The starting design is a 93-residue minibinder of strands and helices, and the calculation finds no definite way to seat it on its target, the glyoxalase/bleomycin resistance protein/dioxygenase MCEE. Every structure and effect on binding described here comes from computation, not experiment.

Target: MGAVDHVGIASESIESAMAFWEILGFVPLQTHVNDEQGVKIKMLESPGSPTRIELLEPLGPDTPVGRFISRRGAGIQQLAIRVENIEESIARLVESGVRMVDQRPANGTEGSRIAFVHPSSTGGVLVELVEHAD

Starting binder: GSEDAPYELVDFQMSVEEDGDDLIMTIKLEYREKEGDEIESITKKVNLNDFKNVNQLRKYLEKYIDENVDLYEGEDLDYFWLVLDLKYPKVTQ

Predicted structure:
Amino acid sequence: MGAVDHVGIASESIESAMAFWEILGFVPLQTHVNDEQGVKIKMLESPGSPTRIELLEPLGPDTPVGRFISRRGAGIQQLAIRVENIEESIARLVESGVRMVDQRPANGTEGSRIAFVHPSSTGGVLVELVEHAD
Amino acid sequence: GSEDAPYELVDFQMSVEEDGDDLIMTIKLEYREKEGDEIESITKKVNLNDFKNVNQLRKYLEKYIDENVDLYEGEDLDYFWLVLDLKYPKVTQ
């Protein structure tokens, strides 16, 4: 059973984006800065949904998120889909003709494993499969 | 690549593997002439330790592509650069 794990949203300013989500009952978790990727990250969660919102603010224009905004505008940058068995999910997708960027899982955060789906197979959406550690 | 580049990217693959102290990224590009049917491929390996950040790696790969396969700047190449940014491993300096 696949589920939306989180939605990554590129924004020029987390501060200006927060008001909308707070009105809908989302509460911010701790803000993190990742200097290596040049991004400020604020996760939002709501008691009404297990799906999290991940706000991404670039620390500068010449960064991965900054380049995304420059080319595609602010907005949804990726969808992460939680799967129970990432190897099985990759195999089924490939057998069905889905183009994968990753043929094998890579390490993610907190012991998770991830794999990207080629956007040409999803209608242009960058989809990340994620398998959580237990 | 440019608007006049003769090849278009059809697919790509990226992987990162540890090899001792090195982080080796393997990039496979599958491409064809715009009016051709035959898909060709080229594979490039880079040691991520040779780069300070993903921006430096991107500039290196842009030059490599221009010199070796001259890809048309289209939607598939845009996806390649997007995925490069996301797959680049974090390196503690």

Each mutant is built from the incumbent, the best design so far, and compared with it. Substituted residues always belong to the binder, and their contact partners to the target.

The first mutant has phenylalanine in place of Met14 on strand 1, histidine in place of Asn55 on helix 1 and arginine in place of Lys90 on helix 2. Predicted binding is reduced. Neither version docks reliably, so contacts cannot say why.

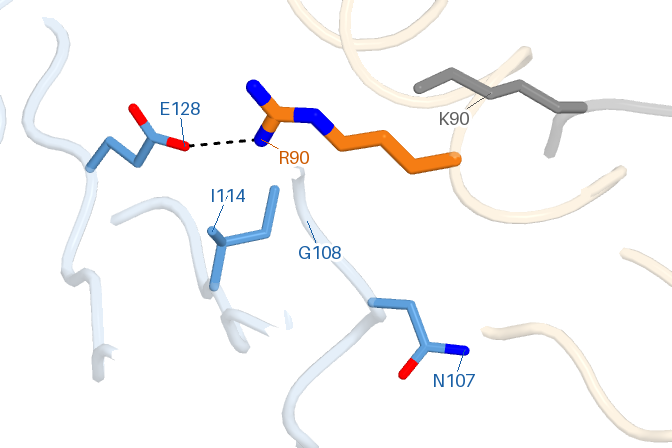
Arginine in place of Lys90 near target Ile114 and Glu128, with the old binder overlaid on the new pose (old side chain gray, new orange, target blue). In every panel, a dashed line is a polar contact in that particular model; a bond that most other predictions lack is treated as absent in the text.

Next come phenylalanine in place of Val54 on helix 1 and, on helix 2, leucine in place of Asp85 and glycine in place of Tyr88. The calculation disfavors them, and the placement stays uncertain.

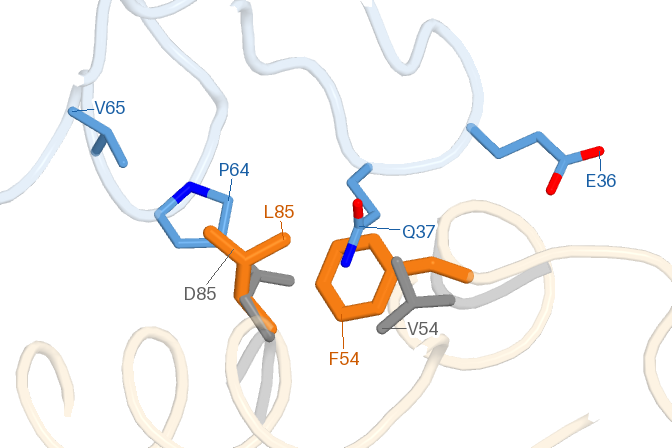
Leucine at 85 and phenylalanine at 54 near target Gln37 and Pro64, with the old binder overlaid.

Tryptophan in place of Asp85 and methionine in place of Leu86 alter two neighbors on helix 2. Predicted binding is again reduced, with no dependable interface to interpret.

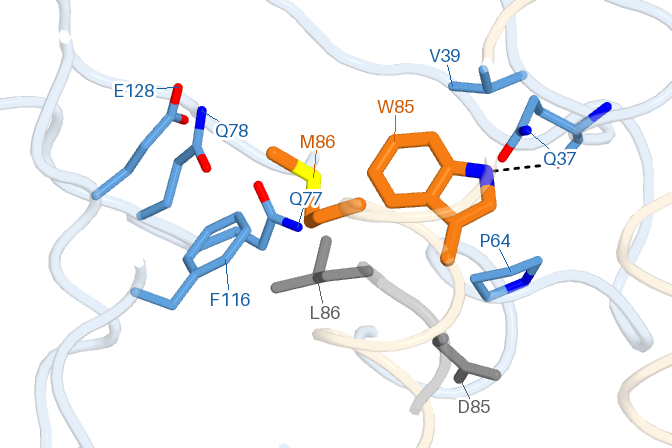
Tryptophan at 85 and methionine at 86 near target Pro64, Gln78 and Phe116.

The same helix now takes glutamate in place of Asp76, glutamine in place of Leu82 and phenylalanine in place of Tyr88. This mutant is strongly favored and becomes the incumbent. A defined complex appears: Glu76 forms a salt bridge with Arg99 and a hydrogen bond to His118, Gln82 rests on Leu126, and Phe88 grazes Gln37. Glutamate's extra reach may anchor the helix, though the three substitutions share the credit.

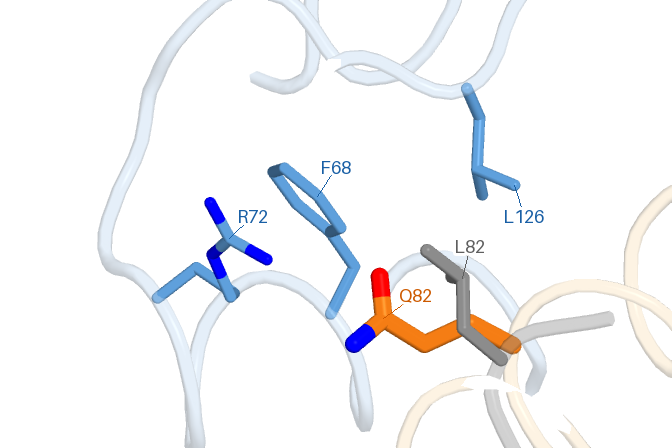
Glutamine in place of Leu82, with target Phe68, Arg72 and Leu126.

In this complex, Asp85 pairs with the target's Arg67, Leu86 nestles against Gln77, Gln78, Phe116 and Leu126, and Val91 skims Ile114. With asparagine in place of Asp85, phenylalanine in place of Leu86 and glutamate in place of Val91, predicted binding is greatly reduced. The binder loses its clear placement, perhaps through a missing charge or crowding by the ring.

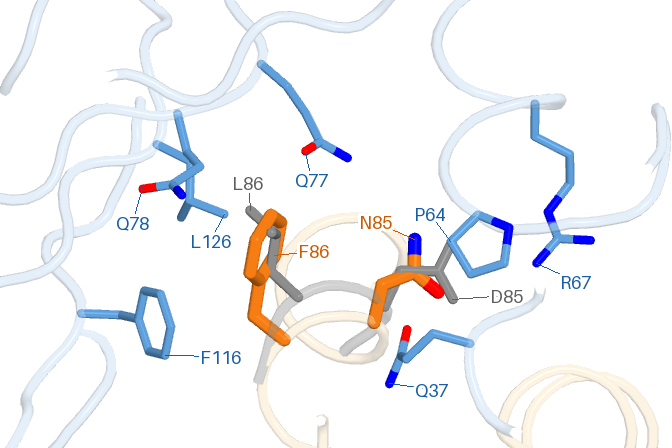
Phenylalanine at 86 and asparagine at 85, with target Arg67, Phe116 and Leu126.

On strand 1, tyrosine in place of Val10 and arginine in place of Met14 change residues whose backbones hydrogen-bond to Arg99 and Val101, respectively. The calculation strongly disfavors the pair. Arg14 keeps its backbone bond and adds a salt bridge to Asp102, but Tyr10 loses its bond and the binder's Lys87 abandons Asp102. The new bridge may simply displace an old one.

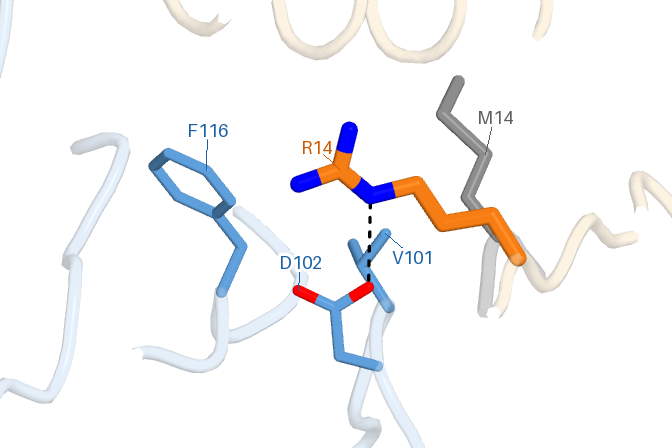
Arginine in place of Met14, with target Val101, Asp102 and Phe116.

Arg58 on helix 1 lies against the target's like-charged Arg67, while the binder's terminal Gln93 brushes Asn34 and Thr109. Given glutamate in place of Arg58 and threonine in place of Gln93, predicted binding is sharply reduced. Docking becomes uncertain, a result the contacts do not explain, since reversing that charge looks helpful on paper.

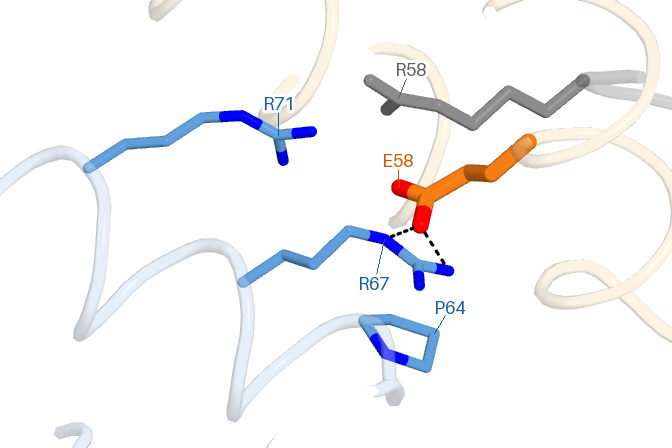
Glutamate in place of Arg58, with target Pro64, Arg67 and Arg71.

Another mutant puts tryptophan in place of both Phe12 and Asp85, and histidine in place of Asn55. Phe12 lies on the target's Val101 and His118, while the other two engage Arg67. It is heavily disfavored. No reliable complex remains, possibly because larger rings fit poorly and Arg67 loses two partners.

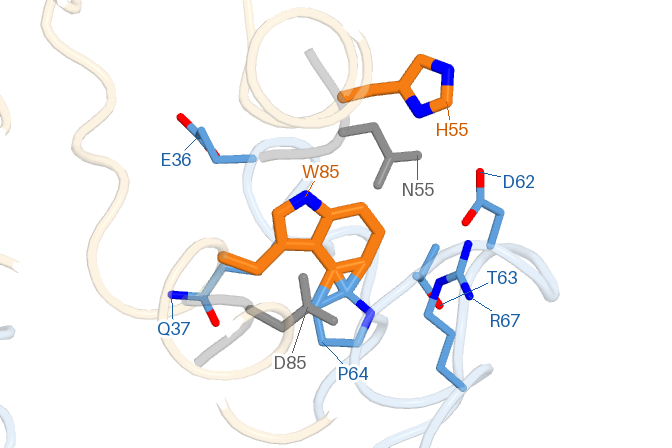
Tryptophan at 85 and histidine at 55, with target Asp62, Pro64 and Arg67.

Helix 2 makes salt bridges from Asp78 to the target's Arg71 and from Lys90 to its Glu128. Tryptophan in place of Asp78, tyrosine in place of Lys90 and lysine in place of Val91 leave predicted binding much reduced. The binder no longer settles, suggesting that these charge pairs help position the helix.

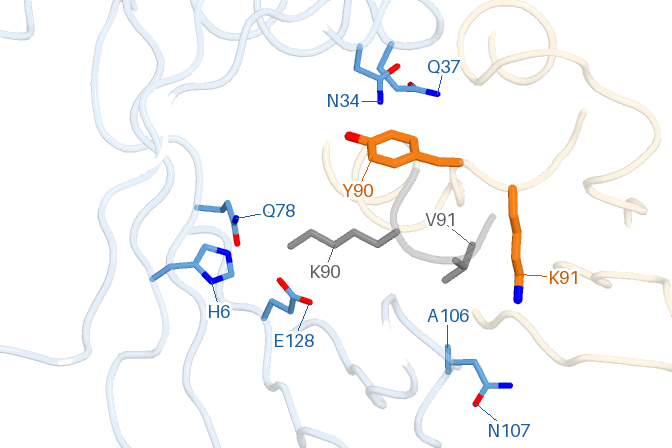
Tyrosine at 90 and lysine at 91, overlaid on the earlier pose near target Gln78, Asn107 and Glu128.

Arginine in place of Phe12 and glutamine in place of Leu86 bring polar groups to the contacts with the target's Val101 and Phe116, respectively. The calculation strongly disfavors this mutant and cannot place it with confidence. Lost hydrophobic packing is a plausible cause.

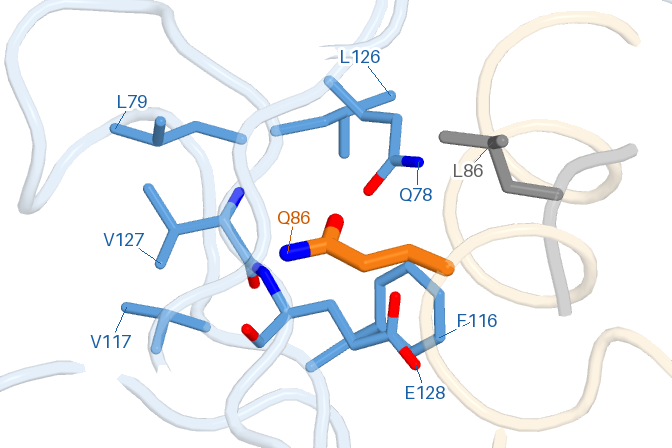
Glutamine in place of Leu86, overlaid on the earlier pose near target Gln78, Phe116 and Leu126.

The next mutant has lysine in place of Glu18, which hydrogen-bonds to Asn107; glutamate in place of Lys45, which has no lasting partner; and leucine in place of Pro89, which touches Gln37. Predicted binding is improved, and all three carry forward. Lys18 only grazes Asn107 and Glu45 stays unengaged, but Leu89 reaches both Gln37 and Pro64. Removing a proline may also steady helix 2, though that substitution is not tested alone.

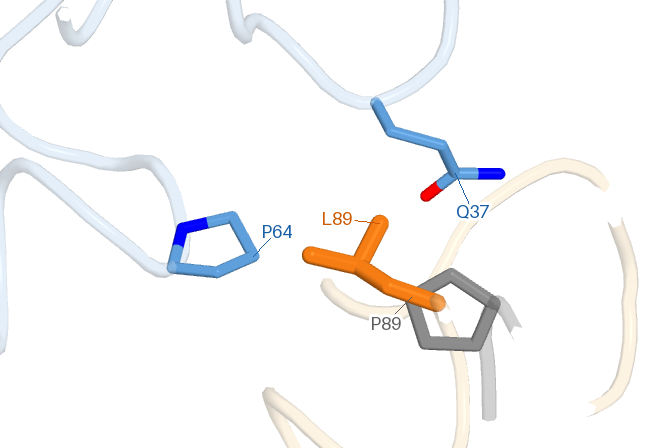
Leucine in place of Pro89, with target Gln37 and Pro64.

Phenylalanine then goes in place of both Tyr79, which leans on His118 and Pro119, and the new Leu89. Predicted binding is essentially unchanged, so the incumbent stays. Phe79 keeps both contacts, suggesting the hydroxyl is dispensable, while Phe89 trades the target's Pro64 for Ile41.

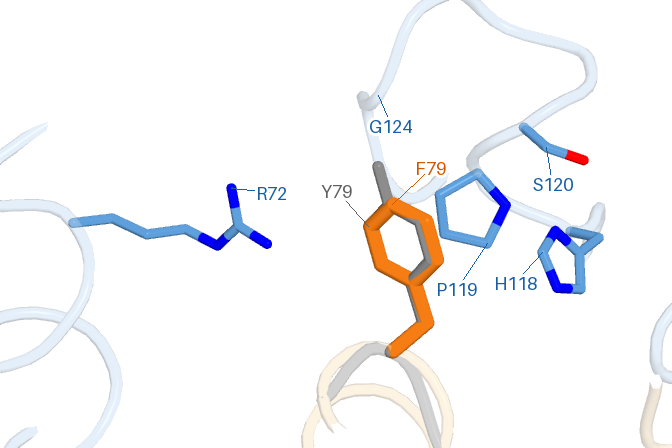
Phenylalanine in place of Tyr79, with target Arg72, His118 and Pro119.

Tyrosine in place of Asn55, a hydrogen-bond partner of Asp62 and Arg67, comes with leucine in place of Glu76, the partner of Arg99 and His118. The combination is strongly disfavored. Tyr55 still touches Asp62 and Leu76 touches His118, but their polar bonds are gone, and packing alone seems a poor replacement.

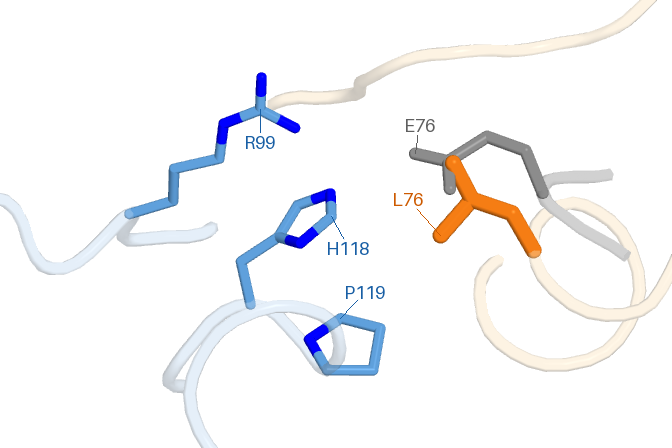
Leucine in place of Glu76, with target Arg99, His118 and Pro119.

Threonine in place of Val10, leucine in place of Tyr79 and asparagine in place of Leu86 alter contacts with Arg99, His118 and the Phe116 patch, respectively. The calculation has no real preference, and the incumbent stands. Thr10 keeps the backbone bond, Leu79 retains only Pro119, and Asn86 hydrogen-bonds to Gln77 while still touching Phe116 and Leu126. A compact polar residue is apparently tolerable at 86.

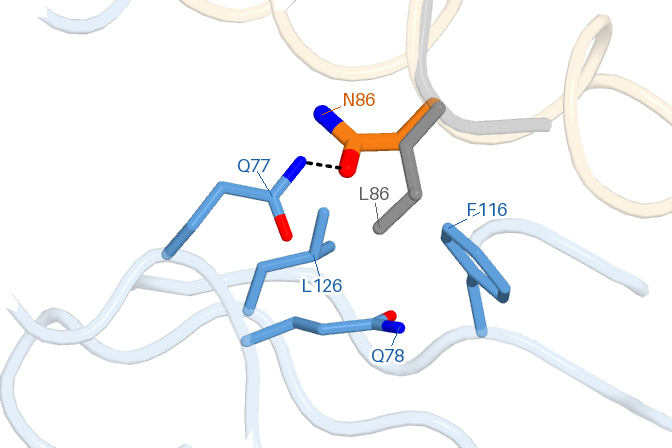
Asparagine in place of Leu86, with target Gln77, Phe116 and Leu126.

Methionine in place of Ser15, which hardly reaches Asp102, joins threonine in place of Asp85 and isoleucine in place of Leu86. Predicted binding is reduced. Met15 meets Gln103 and Ile86 keeps leucine's partners, but Thr85 lacks the salt bridge to Arg67, a likely contributor.

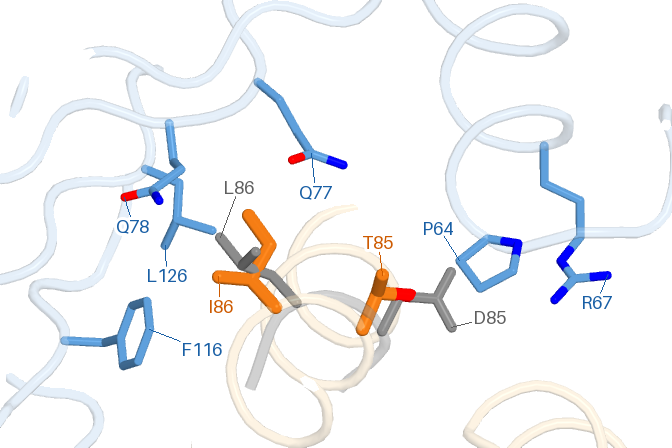
Isoleucine at 86 and threonine at 85, with target Pro64, Arg67 and Phe116.

On helix 2, Val83 sits against the target's Val101 and Leu126, and Phe88 against its Gln37. Leucine in place of Val83, glycine in place of Asp85 and aspartate in place of Phe88 are together heavily disfavored. The complex becomes ill defined; glycine may loosen the helix as well as remove a charge.

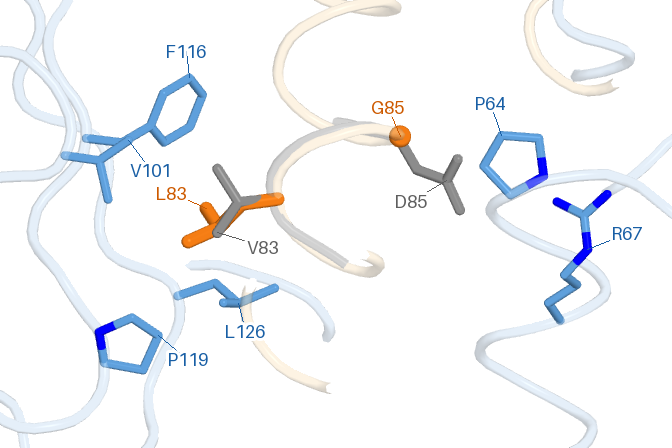
Leucine at 83 and glycine at 85, with target Arg67, Val101 and Leu126.

In the incumbent, Gln82 touches the target's Phe68 and hydrogen-bonds to Arg72. Tryptophan in place of Gln82 is paired with valine in place of Leu86, one turn along the helix. Predicted binding is improved, making this the incumbent. Trp82 spreads across Phe68, Arg72, Pro119 and Leu126 and hydrogen-bonds to the backbone of Gln77, while Val86 keeps leucine's partners. The broad ring probably fills this surface better, perhaps helped by a smaller neighbor.

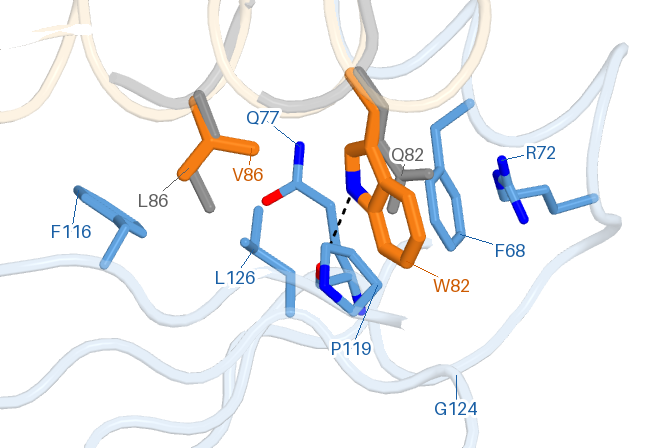
Tryptophan at 82 and valine at 86, with target Phe68, Arg72, Gln77 and Leu126.

Back on strand 1, serine goes in place of Phe12, which covers Val101 and His118, and phenylalanine in place of Ser15, beside Asp102. The calculation disfavors the exchange. Phe15 finds Arg104, but Ser12 merely grazes Arg99 and the binder's Val10 loses its backbone bond. A ring seems more useful at 12 than at 15.

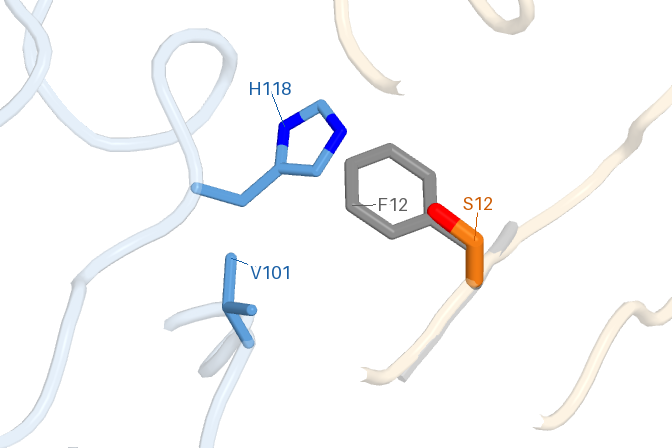
Serine in place of Phe12, with target Val101 and His118.

The best design overall, strongly favored over the start and confidently placed, carries Lys18, Glu45, Glu76, Trp82, Val86, Phe88 and Leu89.

Its sequence: GSEDAPYELVDFQMSVEKDGDDLIMTIKLEYREKEGDEIESITKEVNLNDFKNVNQLRKYLEKYIDENVDLYEGEELDYFWWVLDVKFLKVTQ

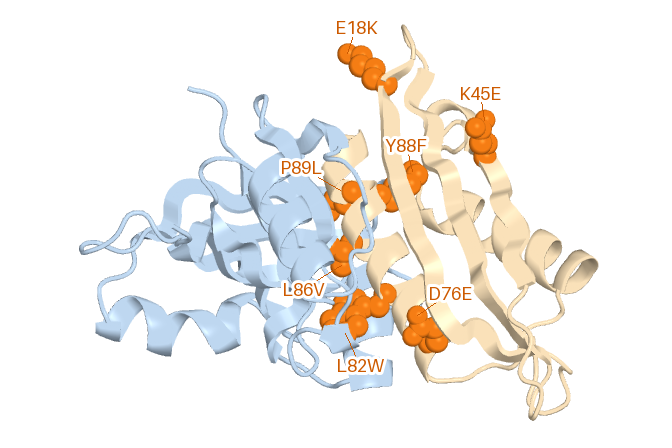
The final complex, target pale blue and binder pale orange, with side chains changed from the start as orange spheres.

Against this target, the predictions favor a helix with a hydrophobic face bordered by matching charges. That means a broad aromatic at binder position 82, compact side chains at 83 and 86 over the target's Leu126, and a hydrophobic residue rather than proline at 89. Acids at 76, 78 and 85 meet the target's Arg99, Arg71 and Arg67, while lysines at 87 and 90 meet its Asp102 and Glu128. Beyond that helix, they favor keeping the binder's Phe12, the backbone bonds at 10 and 14, and a hydrogen-bonding Asn55.

Since the substitutions come in groups, these preferences are inferences. Position 79 appears forgiving, but the predictions argue against stripping those charges, enlarging residue 86, or trading the polar bonds at 55 and 76 for packing alone.